Q: How does a binder cover a surface where greasy methionines and a tryptophan lie close to charged arginines? That is the problem at this site on a phosphocarrier protein from Alphaproteobacteria.

The target is: MPVSNTSMSPATFWADDGTAGIVDRNSPDTPKTPGAPARQVTIVNRRGLHARASAAFARAAGAFRAEITVAKDDMSVPATSIMGLMMLGAARGDSIRLEATGDDAEAALVALETLVTERFGESE

The starting minibinder, of 92 residues, is: DDEVEEMLEMAVNEAIKPRNMKDPKLLKRFIKAILRVLKDGIELLEEKGREDLKKFMEKFYEKLDKKFKKAKPSEYQALIESFINFKDRFLQ

A model of the two together, with the target as the first chain:
Amino acid sequence: MPVSNTSMSPATFWADDGTAGIVDRNSPDTPKTPGAPARQVTIVNRRGLHARASAAFARAAGAFRAEITVAKDDMSVPATSIMGLMMLGAARGDSIRLEATGDDAEAALVALETLVTERFGESE
Amino acid sequence: DDEVEEMLEMAVNEAIKPRNMKDPKLLKRFIKAILRVLKDGIELLEEKGREDLKKFMEKFYEKLDKKFKKAKPSEYQALIESFINFKDRFLQ
């Protein structure tokens, strides 16, 4: 099953060496690119980054010309990876760090922060 | 159903490249995430009144969960592949 063409997507959870889902981070707030726009965002919806919220987040991130990462604890994942987002285990009250580079970096961060603060459109 | 379909397609697209994942802890976390996607999808199908689709997904969820609990790490990749096959059947 050669799926190499789909593996050219920069949005996949899997890194080239197969370790993208787990990174050794002594400082999860360390920027991937110095000086890049970043935001610390607190999860406020009751269910946190569950599947529906993660899909909405990934869809929103994919609409921008930006490379966006989401970090929590010792894990950093692409913002466009529903499975990576789920694996972060971000619950209500948890903080995630968004970092973006690219033409749309700041617009993407604003949009994604808004999506989180509006509880992904959920009533609670 | 379009929302559940989109969620499944997004998750499956990430499952089709597991050969670069060598860490059994990462594979285990990935399978747990698959189970959570299925559980959340079941809840959405219930909310939408799609009882036949809900029962179809429940059967797969229960089968996958049972196999996962007994699985050795060498079997994790096969469990991920079964999820890919499920998506194809579900979308028919």
């Amino acid at each position: 099953m050669p799926v190499s063409n789909t593996s050219m997507s920069p949005a996949t959870f899997w890194a080239d060496d197969g370790t993208a889902g787990i990174v050794d981070r002594n400082s999860p707030d360390t920027p991937k690119t110095p000086g890049a726009p970043a935001r610390q965002v607190t999860i406020v919806n009751r269910r946190g980054l569950h599947a529906r919220a993660s899909a909405a987040f990934a869809r929103a991130a994919g609409a921008f010309r930006a490379e966006i990462t989401v970090a929590k604890d010792d894990m950093s994942v692409p913002a466009t990876s529903i499975m990576g987002l789920m694996m972060l285990g971000a619950a209500r009250g948890d903080s995630i760090r968004l970092e973006a580079t690219g033409d749309d970096a700041e617009a993407a961060l604003v949009a994604l922060e808004t999506l989180v603060t509006e509880r992904f459109g959920e009533s609670e | 159903d379009d929302e559940v379909e989109e969620m499944l397609e997004m998750a499956v697209n990430e499952a089709i490249k597991p050969r670069n994942m060598k860490d059994p802890k990462l594979l285990k976390r990935f399978i747990k995430a698959i189970l959570r996607v299925l559980k959340d999808g079941i809840e959405l199908l219930e909310e939408k009144g799609r009882e036949d689709l809900k029962k179809f997904m429940e059967k797969f969820y229960e089968k996958l969960d049972k196999k996962f609990k007994k699985a050795k790490p060498s079997e994790y990749q096969a469990l991920i592949e079964s999820f890919i096959n499920f998506k194809d059947r579900f979308l028919q």

A: Any binder has to balance burying nonpolar surface against stripping water from polar groups. All the structures and shifts in binding discussed here are computed, and none is measured.

Q: Each mutant is compared with the parent, the best design so far. Binder M7, in helix 1, rests against target A51. What does M7->R do?

A: Predicted affinity falls sharply, and no reliable bound arrangement emerges. A charge probably sits poorly against alanine, particularly with target R52 next door.

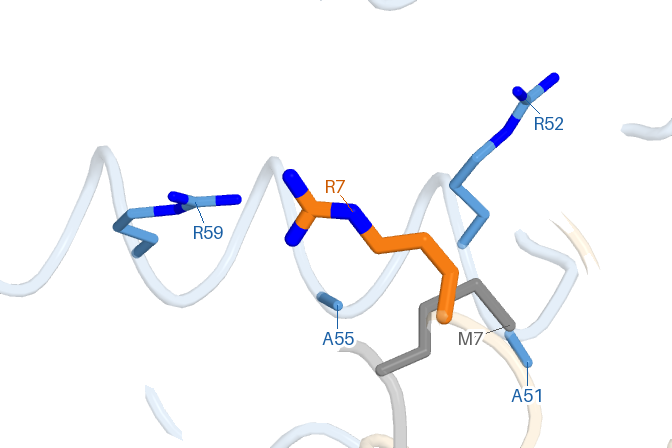
M7->R, with the old side chain gray, the new one orange, and target A51, R52, A55 and R59 blue. These views use one predicted model apiece and draw its polar contacts as dashes; the text goes by what most predictions agree on, which may be fewer bonds.

Q: Binder R29, in helix 2, lies against target M87. What about R29->K?

A: The change is predicted to be beneficial, and this mutant becomes the parent. Lysine keeps M87 and adds target M75, so its slimmer tip may fit better among the methionines.

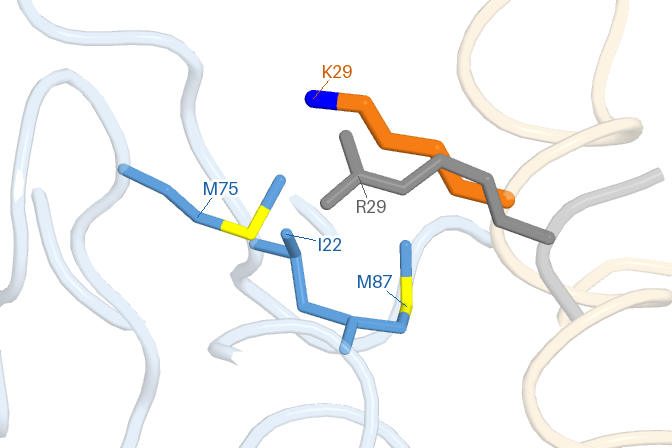
R29->K beside target I22, M75 and M87.

Q: In helix 1, M10 touches target A55 and I82. How does M10->W fare?

A: It is computed to be unfavorable. Tryptophan meets target A51, I82 and M83 but leaves A55. Binder A33 gains contacts, while binder E6 loses its salt bridge to target R59 and packing by binder E3 and A11 suffers. The bulky ring seems to unsettle its neighbors.

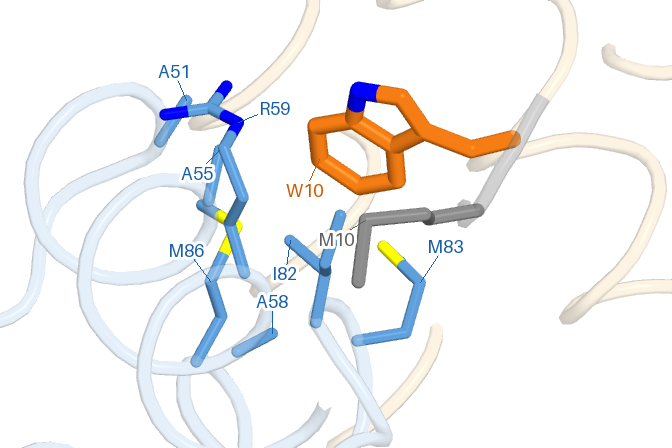
M10->W among target A51, A55, I82 and M83.

Q: K29 now touches target M75 and M87. What happens with K29->Q?

A: Predicted affinity falls. Glutamine retains only M87, perhaps because its shorter hydrocarbon stem cannot also reach M75.

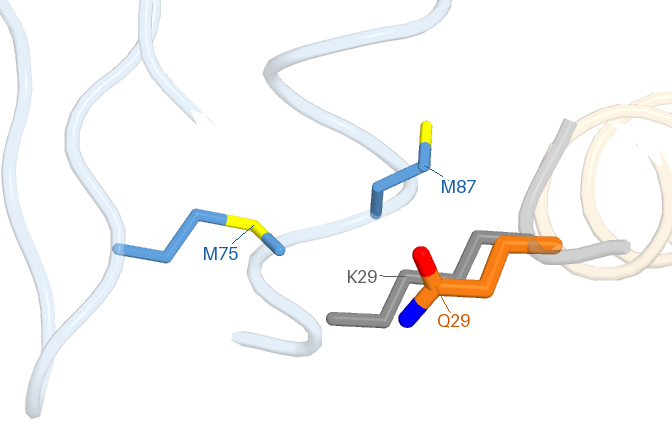
K29->Q with target M75 and M87.

Q: E3, early in helix 1, forms a salt bridge with target R52. What does E3->R do?

A: It is predicted to weaken binding. The new arginine has no lasting contact with the target, and it likely replaces attraction to R52 with repulsion.

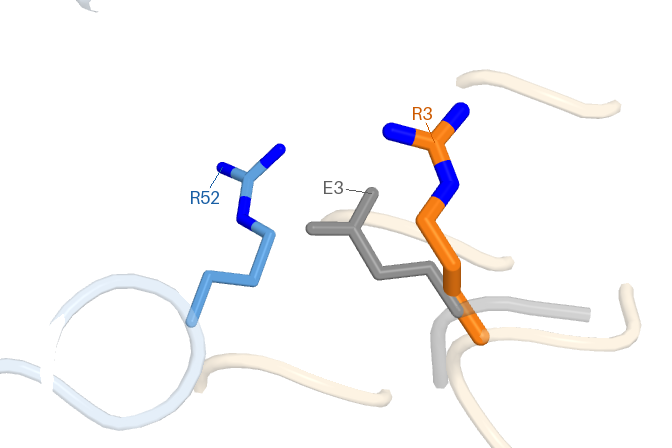
E3->R near target R52.

Q: F30, in helix 2, nestles against target W14, M83 and M87. And F30->A?

A: That is predicted to be strongly deleterious. The binder cannot be placed with confidence, presumably because a methyl group leaves the ring's nonpolar space unfilled.

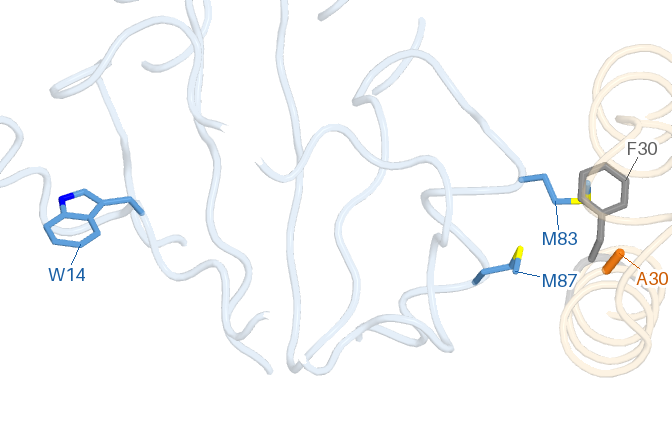
F30->A facing target W14, M83 and M87.

Q: Further along helix 2, E43 makes a salt bridge with target R47. What about E43->Q?

A: The change is predicted to be neutral, so the parent stays. Glutamine only grazes R47, suggesting that this bridge contributes little, as is common for ion pairs exposed to water.

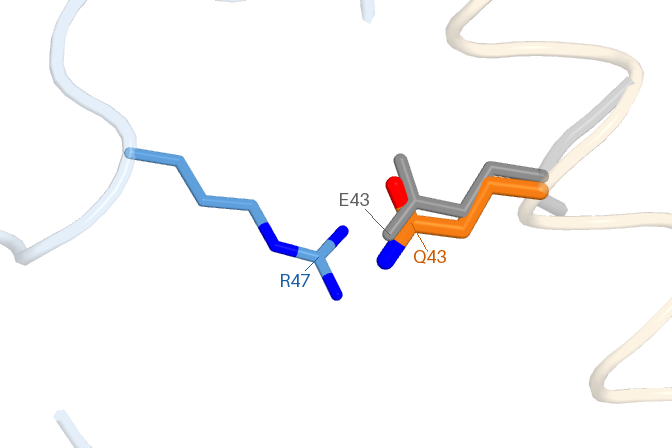
E43->Q next to target R47.

Q: Nearby D40 also pairs with target R47, and it both touches target A51 and hydrogen-bonds to its backbone. What does D40->V do?

A: Predicted affinity drops steeply. Valine still touches A51, and binder A33 gains target M86, but the salt bridge and hydrogen bond are gone. Nonpolar contact apparently cannot replace them.

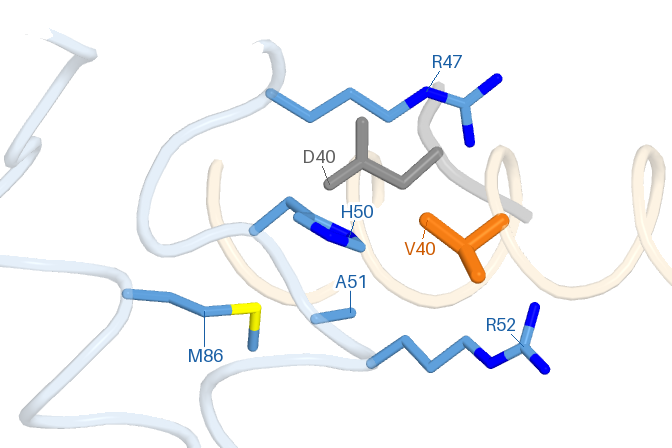
D40->V with target R47, H50, A51 and M86.

Q: Returning to F30 and its target partners W14, M83 and M87, how does F30->Y fare?

A: It is computed to be highly unfavorable. Tyrosine keeps the methionines but loses W14. Its hydroxyl may be costly to bury, or may push the ring out of position.

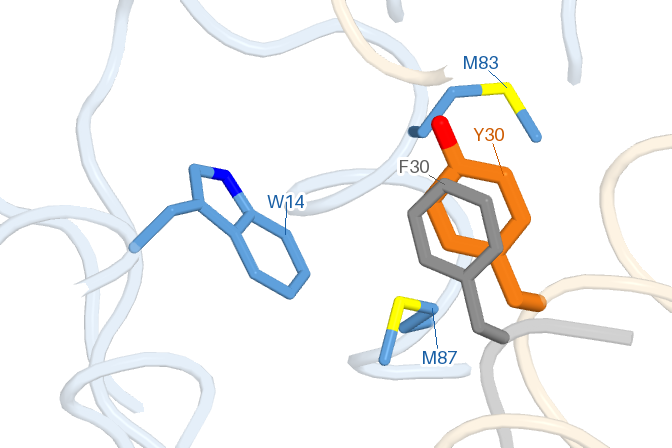
F30->Y among target W14, M83 and M87.

Q: L26, in helix 2, touches target T19 in this parent. What follows from L26->N?

A: The mutant is inferior by the score. Asparagine contacts target V23 instead, and its polar amide is probably a poorer packing partner than leucine.

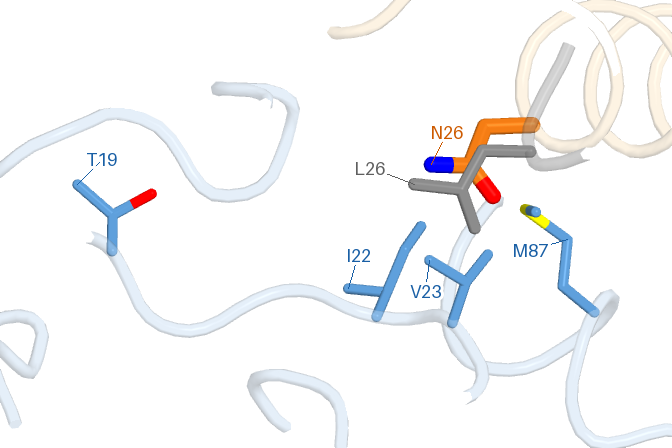
L26->N near target T19, I22, V23 and M87.

Q: I31, also in helix 2, has no persistent target contact. What about I31->L?

A: Predicted affinity is about the same, and the change is not kept. Leucine likewise stays clear of the target, so the swap probably leaves the interface alone.

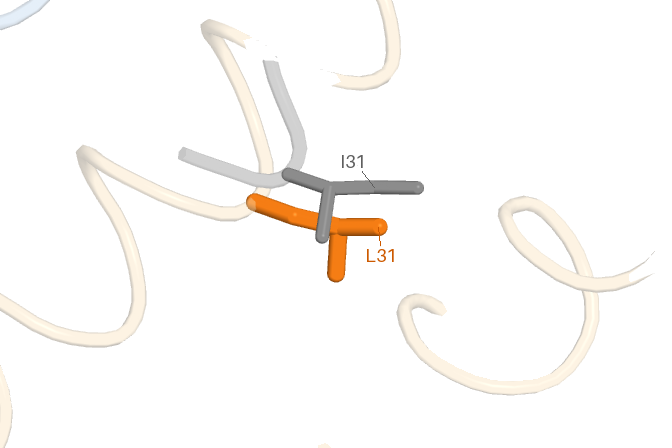
I31->L, with no target residue close enough to draw.

Q: N20 sits in a binder loop without a regular target partner. What does N20->T do?

A: It is computed to be neutral, and N20 stays. Threonine brushes target A15 and G18, seemingly too lightly to matter.

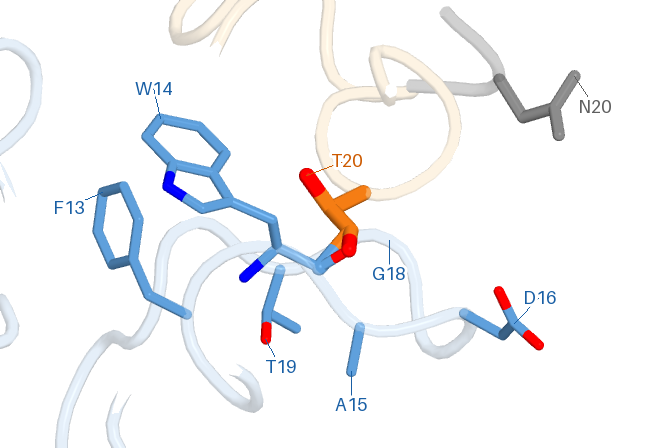
N20->T near target A15 and G18, with the old binder laid onto the new pose.

Q: What if the ring against target W14, M83 and M87 gives way to serine, in F30->S?

A: That is predicted to weaken binding greatly, with no dependable model of the complex. Together with alanine and tyrosine, it suggests that this position needs both bulk and a wholly nonpolar side chain.

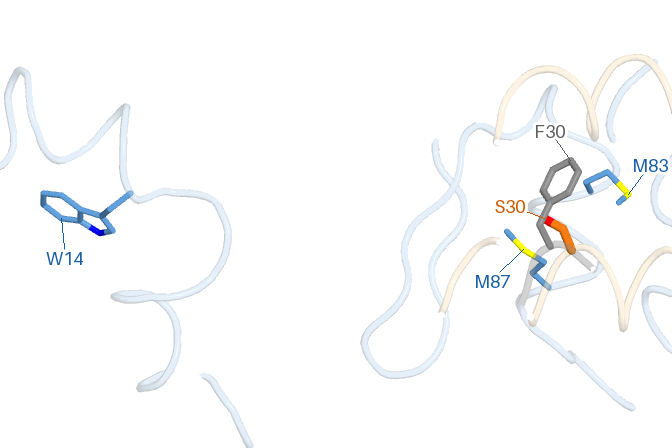
F30->S facing target W14, M83 and M87.

Q: Binder E14, in helix 1, lies against target S81 and M83, hydrogen-bonding to S81 and the backbone of I82 and M83. How does E14->D fare?

A: Predicted affinity rises, and the change is carried forward. Aspartate keeps the same interactions. Binder M10 gains target A58, while binder M21 and K29 lose target W14 and M75 respectively. The contacts do not clearly explain the gain, though a shorter side chain may give up less freedom on binding.

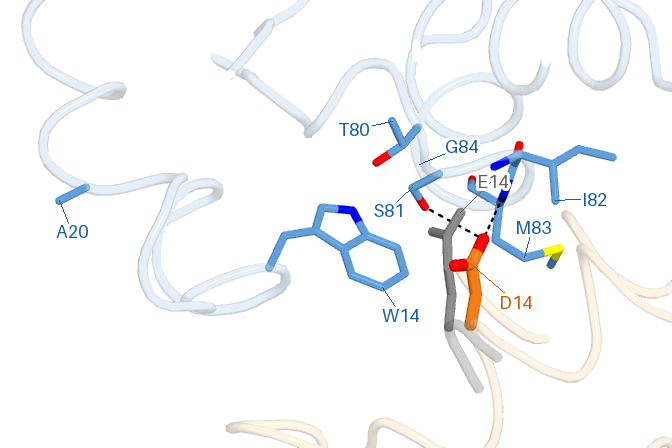
E14->D with target S81, I82 and M83.

Q: A turn away, binder A11 touches target M83. What about A11->D?

A: It is predicted to be severely deleterious. The aspartate finds no stable partner, the binder shifts, and binder D14 loses its hydrogen bond to target S81. A charge beside both methionine and another carboxylate is probably hard to accommodate.

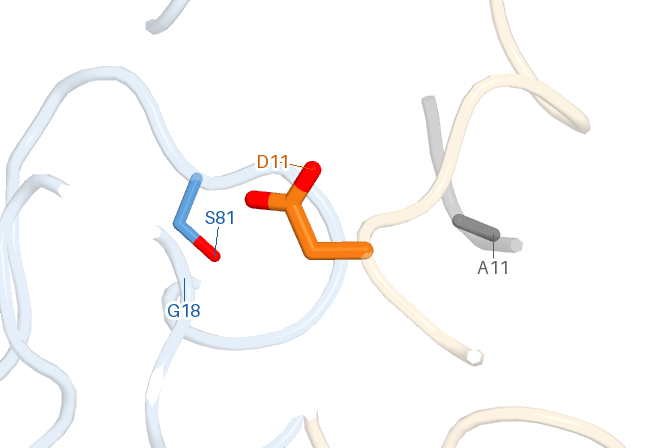
A11->D near target G18 and S81, with the old binder laid onto the new pose.

Q: Binder E47, in helix 2, only skims target R52. What does E47->K do?

A: Predicted binding is essentially unchanged, and the parent stays. Lysine holds no target contact, the binder shifts, and its M10 loses target A58. This position seems too peripheral for its charge to count.

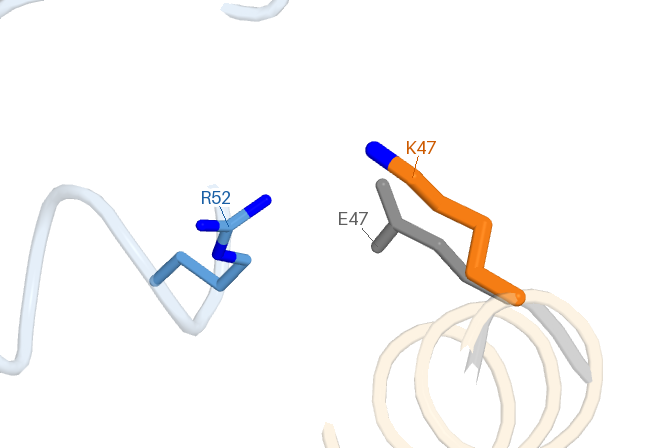
E47->K near target R52, with the old binder laid onto the new pose.

Q: P18, in helix 1, makes no sustained contact with the target. And P18->V?

A: The change is computed to be favorable and joins the parent. Valine settles against target W14. Binder K17 gains a hydrogen bond to the backbone of target D16 and binder L26 reaches target M87, although binder M10 loses target A58. Valine likely helps by covering the tryptophan, and removing proline may also relax the helix.

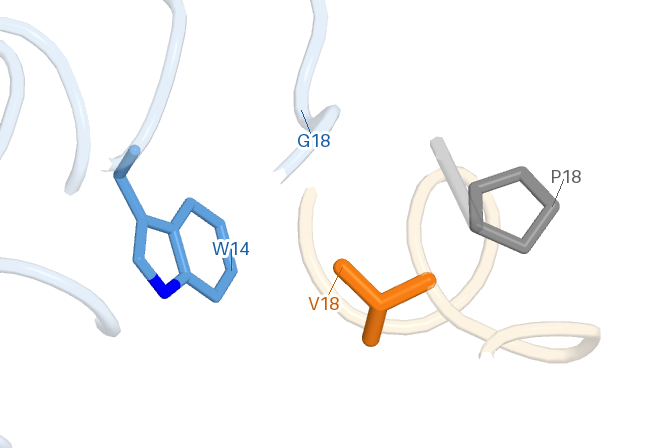
P18->V beside target W14 and G18.

Q: V37, in helix 2, touches target M86. What happens with V37->F?

A: It is predicted to strengthen binding and is kept. The ring reaches target A51, I82 and M83 as well as M86, and binder K29 regains target M75. Phenylalanine appears to fill a nonpolar hollow that valine leaves open.

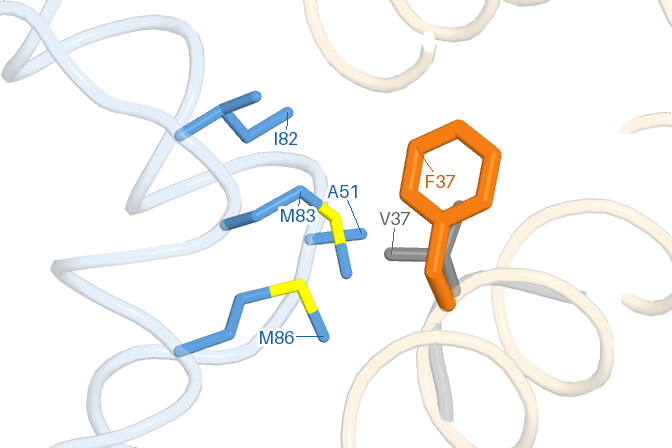
V37->F among target A51, I82, M83 and M86.

Q: E3 still has its salt bridge to target R52. What does E3->D do?

A: It is predicted to be neutral, so E3 remains. The shorter acid loses R52, but binder D2 takes over the bridge and binder K48 no longer sits close to that like charge, which may compensate.

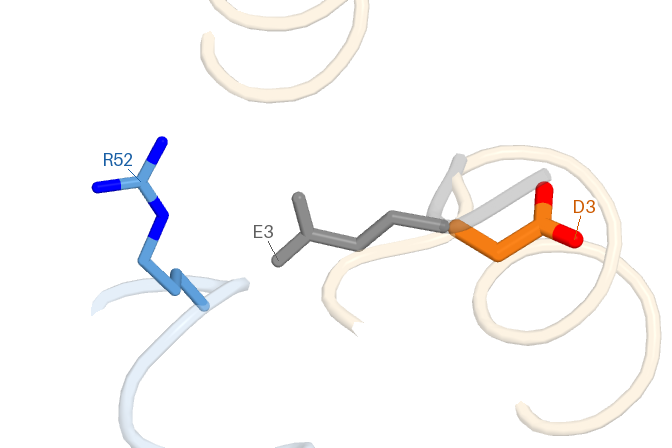
E3->D near target R52.

Q: Which design comes out best overall?

A: The one combining R29->K, E14->D, P18->V and V37->F. Its predicted binding is far better than that of the start, and its interface is modelled with confidence.

Its sequence is: DDEVEEMLEMAVNDAIKVRNMKDPKLLKKFIKAILRFLKDGIELLEEKGREDLKKFMEKFYEKLDKKFKKAKPSEYQALIESFINFKDRFLQ

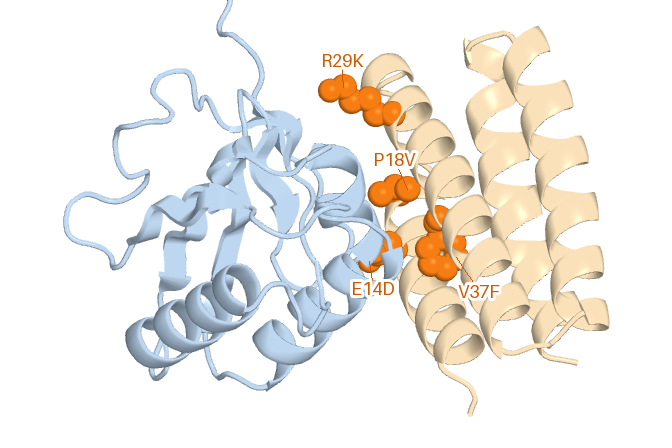
The whole final complex, with the target pale blue, the binder pale orange and the side chains that differ from the start as orange spheres.

Q: So what does this target want from a binder?

A: The predictions favor a nonpolar center, with binder F30 against target W14, M83 and M87, and binder F37 against target A51, I82, M83 and M86. Around it, they favor methionines at binder positions 7 and 10, alanine at 11, valine at 18, leucine at 26 and lysine at 29. Short acids appear to anchor the binder where they can bond to target backbone: D14 at I82 and M83, and D40 at A51, where it also pairs with target R47. An acid near target R52 seems useful too, whereas binder positions 20, 31, 43 and 47 tolerate the changes tried.

The predictions disfavor arginine at binder position 3 or 7, aspartate at 11, tryptophan at 10, and amides at 26 or 29. They also weigh heavily against replacing D40 with valine, and against shrinking F30 or giving it a hydroxyl.